Fitting a nanobody to the helical surface of a globin domain

A helical surface that mixes charged side chains with tyrosines, prolines and small nonpolar residues poses a chemical problem: a binder has to cover the hydrophobic parts while leaving each nearby charge a partner or access to water. The target here, a globin domain-containing protein from Campylobacterales, presented such a site. All structures and binding effects described were computed, and none was measured.

Target sequence: MNEETKAIIKSTAPIIKEHGEAITTAMYKRMFEKYPEAKELFKNAEPDQYKKLANMVYAYAANIDNLDALQSGIDKVAHIHVNVNILPEHYPWVGESLIGAIKEVLGEAATPEILNAWEEAYDFLAKVFIAREEEIYAEQ

Starting nanobody: QLQLQESGPGLVKPSETLSLTCTVSGGSVSTVYYYWGWIRQPPGKGLEWIGHIHLNRPPNYNPSLENRVTISVDTSKNQFSLKLSSVTAADTAVYYCARGKILPGGSSELDVRGQGTLVTVSS

Backbone model:
Amino acid sequence: MNEETKAIIKSTAPIIKEHGEAITTAMYKRMFEKYPEAKELFKNAEPDQYKKLANMVYAYAANIDNLDALQSGIDKVAHIHVNVNILPEHYPWVGESLIGAIKEVLGEAATPEILNAWEEAYDFLAKVFIAREEEIYAEQ
Amino acid sequence: QLQLQESGPGLVKPSETLSLTCTVSGGSVSTVYYYWGWIRQPPGKGLEWIGHIHLNRPPNYNPSLENRVTISVDTSKNQFSLKLSSVTAADTAVYYCARGKILPGGSSELDVRGQGTLVTVSS
Repeated sequence: MNEETKAIIKSTAPIIKEHGEAITTAMYKRMFEKYPEAKELFKNAEPDQYKKLANMVYAYAANIDNLDALQSGIDKVAHIHVNVNILPEHYPWVGESLIGAIKEVLGEAATPEILNAWEEAYDFLAKVFIAREEEIYAEQ
Repeated sequence: QLQLQESGPGLVKPSETLSLTCTVSGGSVSTVYYYWGWIRQPPGKGLEWIGHIHLNRPPNYNPSLENRVTISVDTSKNQFSLKLSSVTAADTAVYYCARGKILPGGSSELDVRGQGTLVTVSS
């Protein structure tokens, strides 16, 4: 990601975290309505597991300048994802739903520039998780 | 704006391999959000889905073609490609590369398509 995108993420992460519960609620509603198959992924999950992904995205954004601090958290979450059979095809479901939820909750404050930055940040994070999860799947 | 451009030979001999490349501009082929695929339209017939690929992972192919088709991605050139082996006159068609969204159940909805390139299979 370029420095302009990182700056937008860093400056907007606090407002997105402040609205975190509203964004997470909207995200799961959007995802389950459009991608009913996603409900199966959360069938045996504890009620707070879906919040962990959203909170991880917010935490990643807050620490965009300190990526090394995220490695142990990424590894832990990637193992959880493999245990519940998360696949690369699931990531766009979450990403689309997250960006839509940010737009819904923040309204006019969610400018196209802000939404594009978060879309790019999610794409980056998703590929990091997919790569780690592929390694874990191959070790099984 | 996102643009897709097909390239490759317009004439292929029977029993040889048809090889096409799609160059992506205005976006990255290495994105989590989209599939990259190939479709074709034989003369006087409807569109036929050939297959698609997400990231650089194993592709999904039309079962009627899967024994002859290979789709791959070259992230360094921002391209994806089609190889169709053992061609016959029945493979003569306009070939299109395309981008689509991932839908539930593994199907895709195409939202951007290239201009198309005619490939003729002839002696």

Residues were numbered sequentially along each chain, without an antibody numbering scheme. At the start, the nanobody's CDR1 loop lay against the target helix bearing D123 and K127, CDR2 reached target P88 and E134, and CDR3 met target Y35 and E37. Each step made a mutation in the current lead, the best design so far, and was compared with it.

The first step was V32M in CDR1, where valine rested against target D123 and A126 and hydrogen-bonded to D123 through its backbone. Predicted affinity decreased sharply, and valine stayed. The mutant could not be placed reliably on the target, perhaps because methionine was too long for a position so close to the helix.

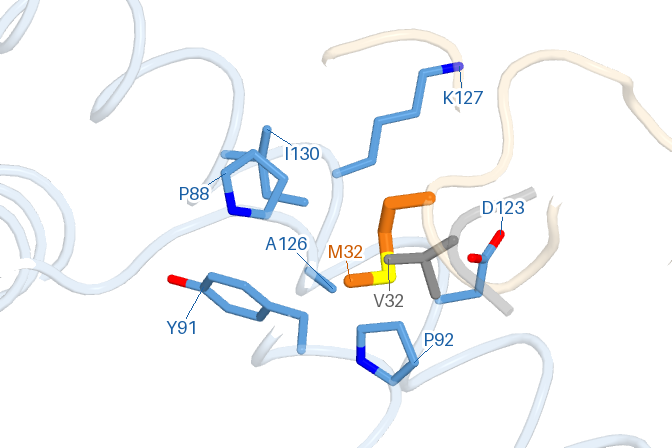
V32M is shown with the old side chain in gray, the new one in orange and target residues, including D123 and A126, in blue. Here and below, any dashes link polar atoms that lie close in one sampled model; the text counts only contacts that most of the models share.

R57G removed a CDR2 arginine that leaned on target P88 and formed a salt bridge with target E134. The mutation was expected to reduce affinity greatly and was dropped. No dependable binding mode emerged, plausibly because glycine supplied neither reach nor charge.

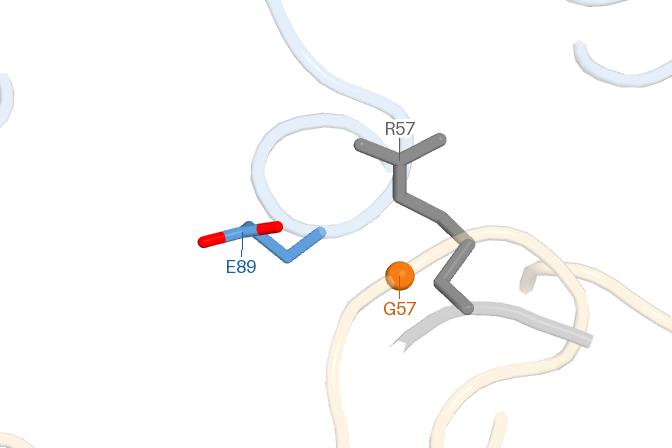
R57G is shown near target E89, with the old binder overlaid on the new pose.

S30D changed a CDR1 serine whose backbone hydrogen-bonded to target K127. Predicted affinity increased, and this design became the current lead. Aspartate kept that bond and added packing and a salt bridge with K127, which binder L55 now touched too. Fuller engagement of the lysine probably helped, though this step did not separate charge from shape.

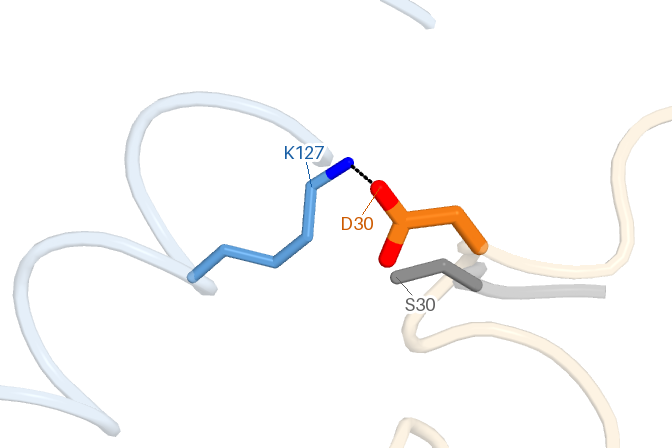
S30D is shown beside target K127.

In CDR3, P104T replaced a proline lying against target Y35. Predicted affinity was essentially unchanged, so proline remained. Threonine touched target Y35, P36 and E37, a wider footprint that brought no evident benefit.

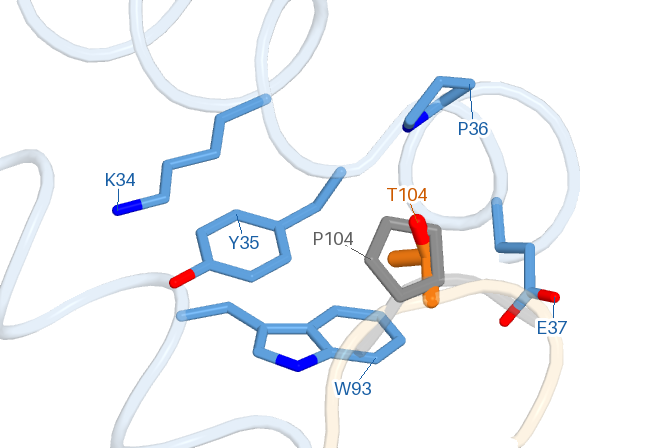
P104T is shown with target K34, Y35, P36, E37 and W93.

D30G removed the binder side chain paired with target K127. A large decrease in predicted affinity followed, and aspartate was kept. The modelled complex became uncertain; glycine may have loosened CDR1 as well as giving up side-chain contact.

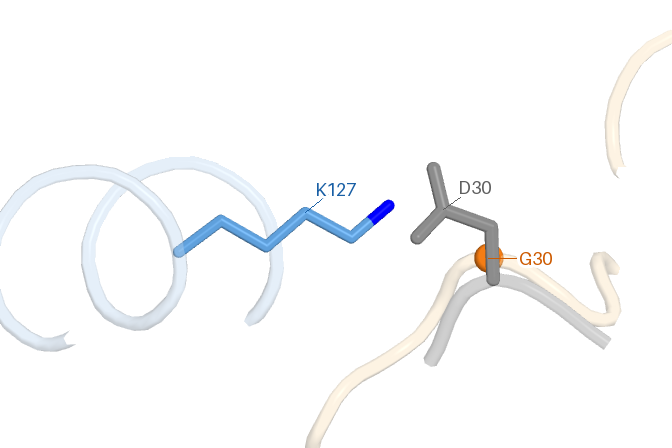
D30G is shown beside target K127.

V32M was then tried with D30 present, where the binder's valine contacted target Y122, D123 and A126. Predicted affinity again decreased steeply, and the mutation was discarded. As before, there was no trustworthy placement, consistent with a space suited to a compact side chain.

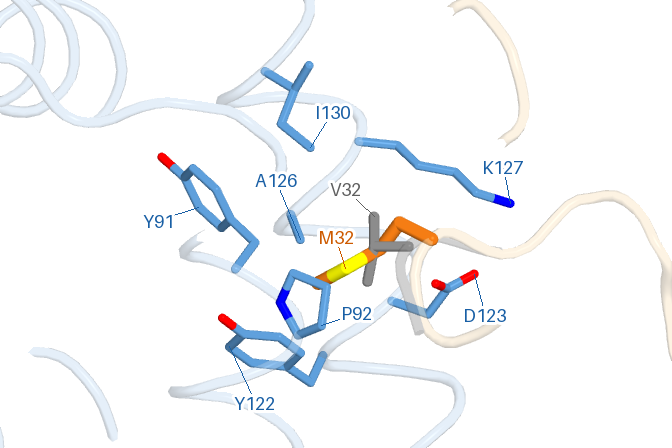
V32M is shown among target residues including Y122, D123 and A126.

D30N swapped the binder aspartate facing target K127 for its neutral amide. Predicted affinity held about level, and D30 stayed. Asparagine retained only the backbone hydrogen bond, which suggested that the salt bridge was not essential to the advantage over serine.

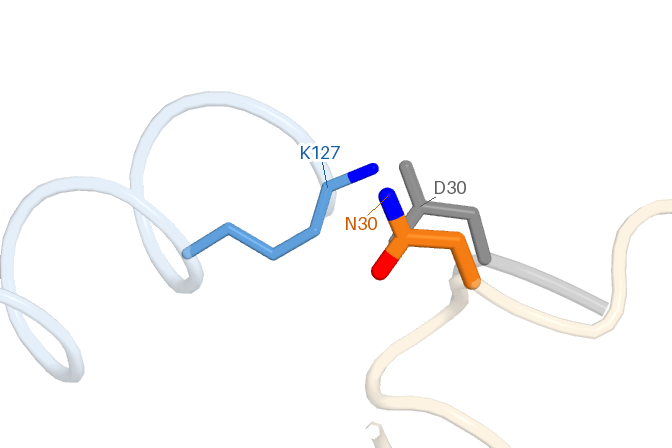
D30N is shown next to target K127.

H54D altered a CDR2 histidine resting on target P88. It was expected to reduce affinity severely and was not adopted. The binder's position was left unresolved. Aspartate may have packed less well than the ring, and its charge may have suited this acid-rich site poorly.

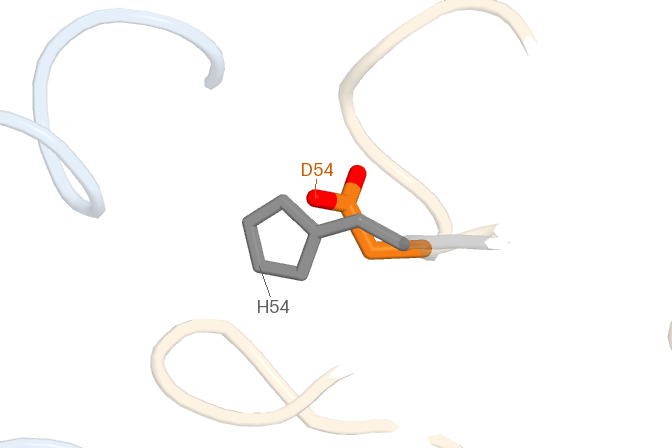
H54D is shown with the old binder overlaid on the new pose and no target residue near enough to draw.

In CDR1, T31K replaced a threonine hydrogen-bonded to target D123. Predicted affinity decreased greatly, so threonine was retained. No convincing complex was obtained. Although lysine could in principle pair with aspartate, it probably could not reproduce the short-range geometry of threonine's bond.

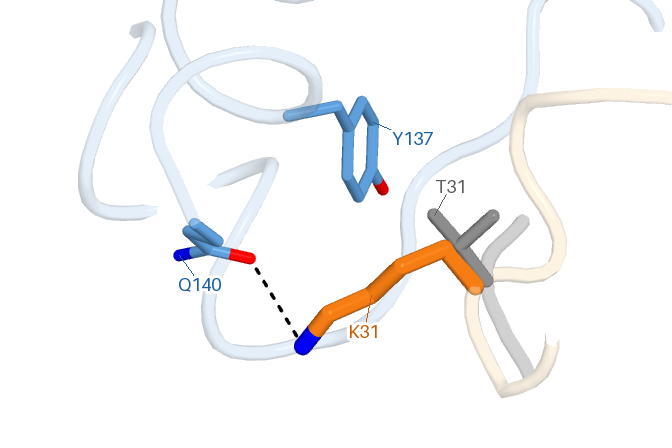
T31K is shown near target Y137 and Q140, with the old binder superimposed on the new pose.

K101V changed a CDR3 lysine that only grazed target E96. The decrease in predicted affinity was large, and lysine stayed. The mutant had no well-defined placement, an effect that the original faint contact did not explain. Longer-range attraction or support of the loop's shape may have mattered.

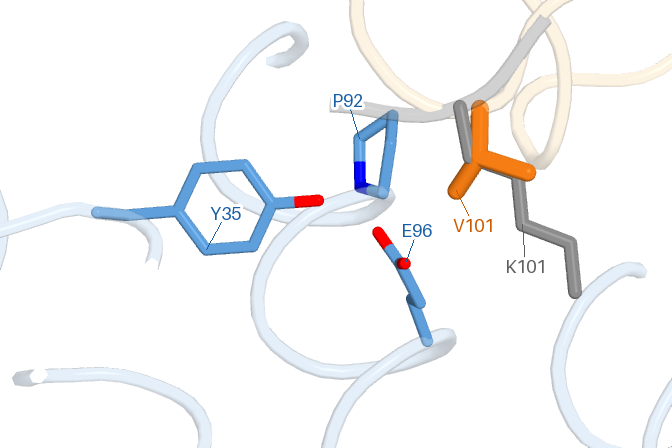
K101V is shown with target Y35, P92 and E96, with the old binder overlaid on the new pose.

Y33W enlarged a CDR1 aromatic residue that lay against target G95, E119, Y122 and D123 and hydrogen-bonded to the E119 backbone. The mutation was expected to enhance affinity and joined S30D in the current lead. Tryptophan preserved those interactions and also reached target P92 and E96, while binder L55 lost contact with target K127. The larger ring likely covered more of the surface around the target's glycine while still donating a hydrogen bond.

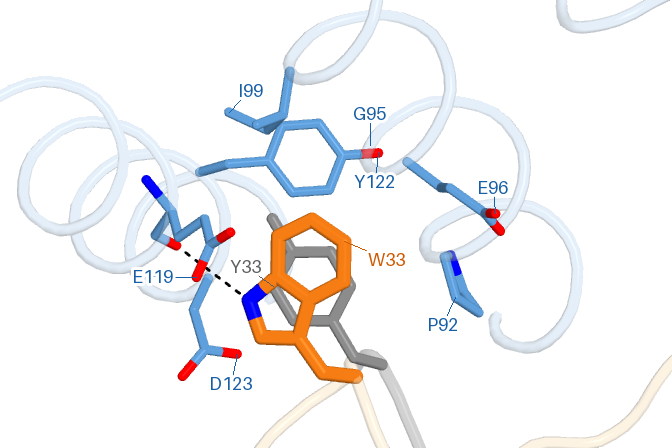
Y33W is shown with target P92, G95, E96, I99, E119, Y122 and D123.

T31E put glutamate in place of the binder threonine bonded to target D123. Predicted affinity decreased sharply, and the mutation was set aside. Glutamate merely brushed D123. Binder W33 lost its hydrogen bond to target E119 and its packing with D123, and binder V32 parted from target Y122, although binder G105 gained a backbone bond to target E37. Charge repulsion may have contributed, but the similar result with lysine pointed to a need for a short hydrogen-bonding side chain.

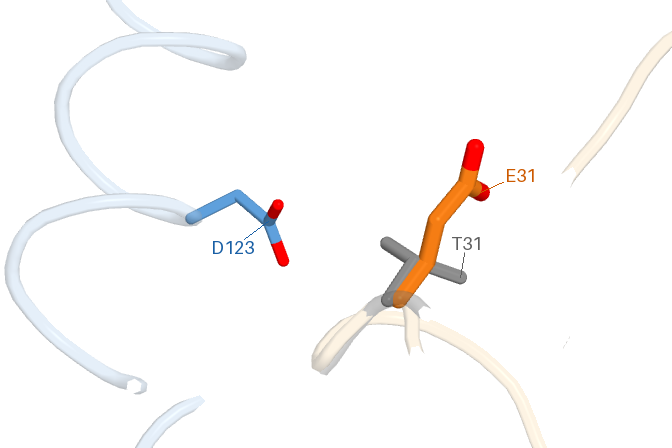
T31E is shown beside target D123.

L103K changed a CDR3 leucine with no persistent target contact. Predicted affinity scarcely moved, and leucine remained. Lysine found no stable partner either, suggesting that this side chain contributed little to the interface.

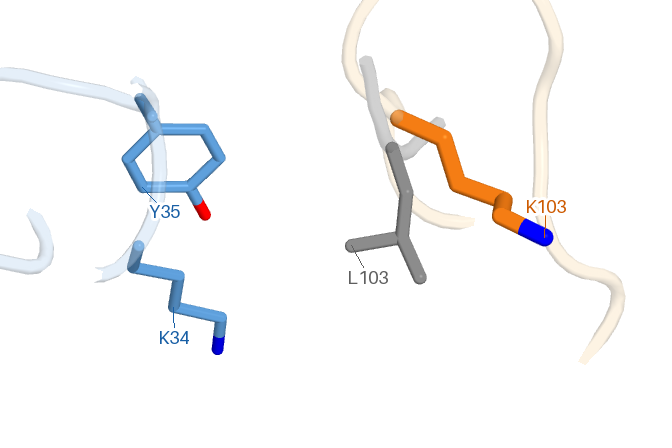
L103K is shown near target K34 and Y35.

H54P returned to the CDR2 histidine lying on target P88. Predicted affinity decreased, so histidine was kept. Proline made no lasting contact. Binder V32 and P104 lost their respective contacts with target Y122 and W93, while binder L55 regained target K127. Together with H54D, this suggested that histidine provided packing that neither replacement could.

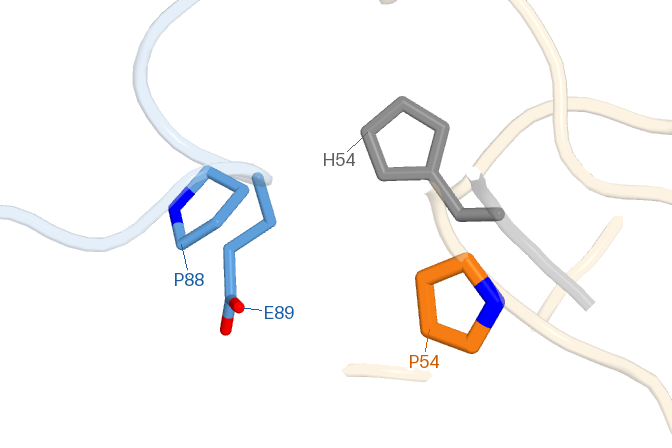
H54P is shown with target P88 and E89.

D30W placed a bulky ring where the binder's aspartate held target K127 by a backbone hydrogen bond and a salt bridge. Predicted affinity was about the same, and D30 stayed. Tryptophan kept the backbone bond and lay against the lysine, while binder R57 lost its salt bridge to target E134 and binder P104 left target W93. Position 30 thus seemed to accept quite different side chains larger than serine, with the backbone bond common to them.

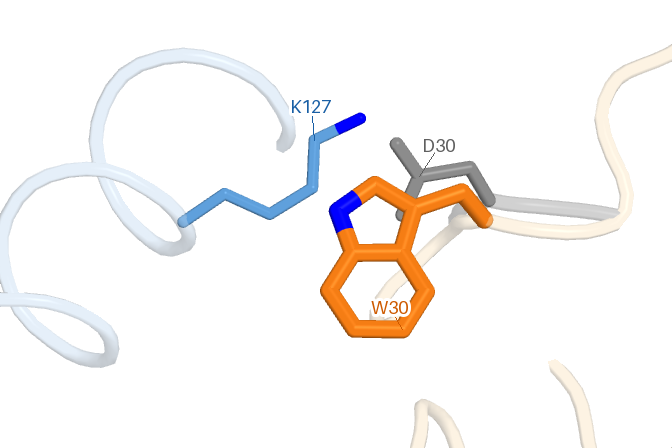
D30W is shown next to target K127.

R57K exchanged the CDR2 arginine contacting target P88 and E134 for another basic residue. No appreciable change in affinity was predicted, and arginine was retained. Lysine kept both the packing and the salt bridge, though binder P104 lost touch with target W93. Set beside R57G, this implied that either long, positive side chain would serve.

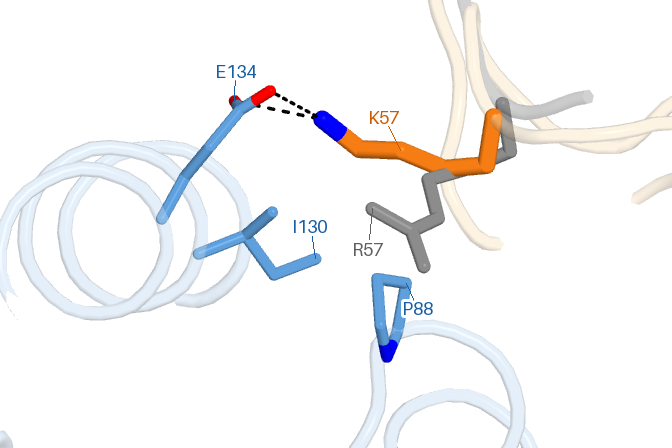
R57K is shown with target P88, I130 and E134.

I102P replaced a CDR3 isoleucine that had no consistent contact with the target. Predicted affinity increased, and the mutation was carried forward. Proline touched target P92, and its backbone hydrogen-bonded to target Y35. Binder V32 gained contact with target Y91, binder H54 shifted from target P88 to P92, and binder G105 formed a backbone bond to target E37. Binder W33 and P104 gave up target P92 and W93, respectively. Proline may have held CDR3 in a shape that let the whole interface settle more favorably.

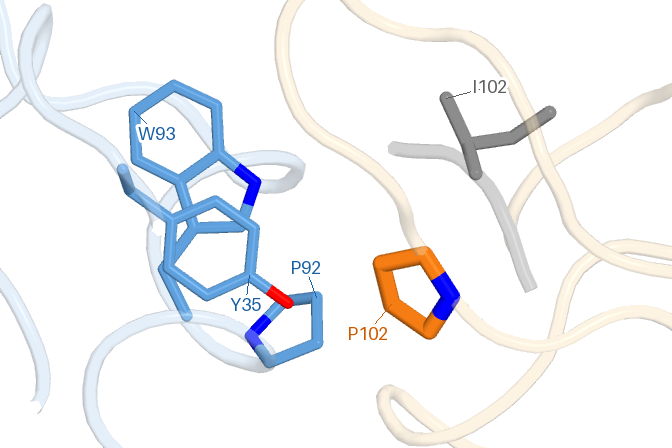
I102P is shown with target Y35, P92 and W93.

The best design overall was S30D+Y33W+I102P, with a large increase in predicted affinity over the starting nanobody and a confidently modelled interface.

Final sequence: QLQLQESGPGLVKPSETLSLTCTVSGGSVDTVWYYWGWIRQPPGKGLEWIGHIHLNRPPNYNPSLENRVTISVDTSKNQFSLKLSSVTAADTAVYYCARGKPLPGGSSELDVRGQGTLVTVSS

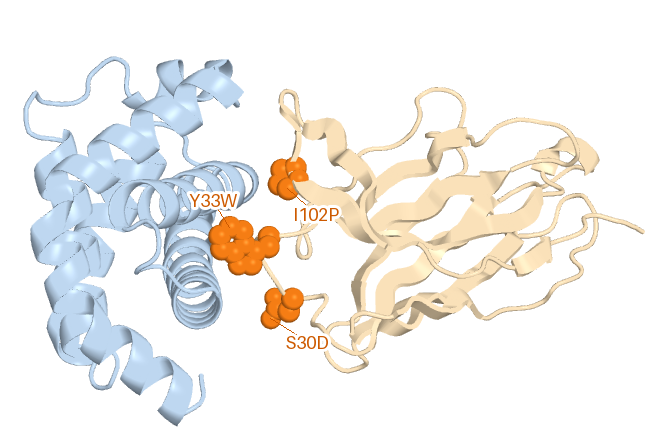
The final complex is shown with the target in pale blue, the binder in pale orange and the side chains of S30D+Y33W+I102P as orange spheres.

The predictions favored a binder anchored through CDR1, with a short hydrogen-bonding threonine at 31 for target D123, a compact valine at 32 against target Y91, Y122, D123 and A126, and tryptophan at 33 over target G95, I99, E119 and Y122. At binder position 30, aspartate, asparagine and tryptophan served about equally, each with a backbone bond to target K127. In CDR2 they favored histidine at 54 and arginine or lysine at 57 for target E134. In CDR3 they favored lysine at 101 and proline at 102, whereas 103 and 104 tolerated the replacements tried. The changes to avoid, by these predictions, were glycine at 30 or 57, long charged residues at 31, methionine at 32, aspartate or proline at 54, and valine at 101.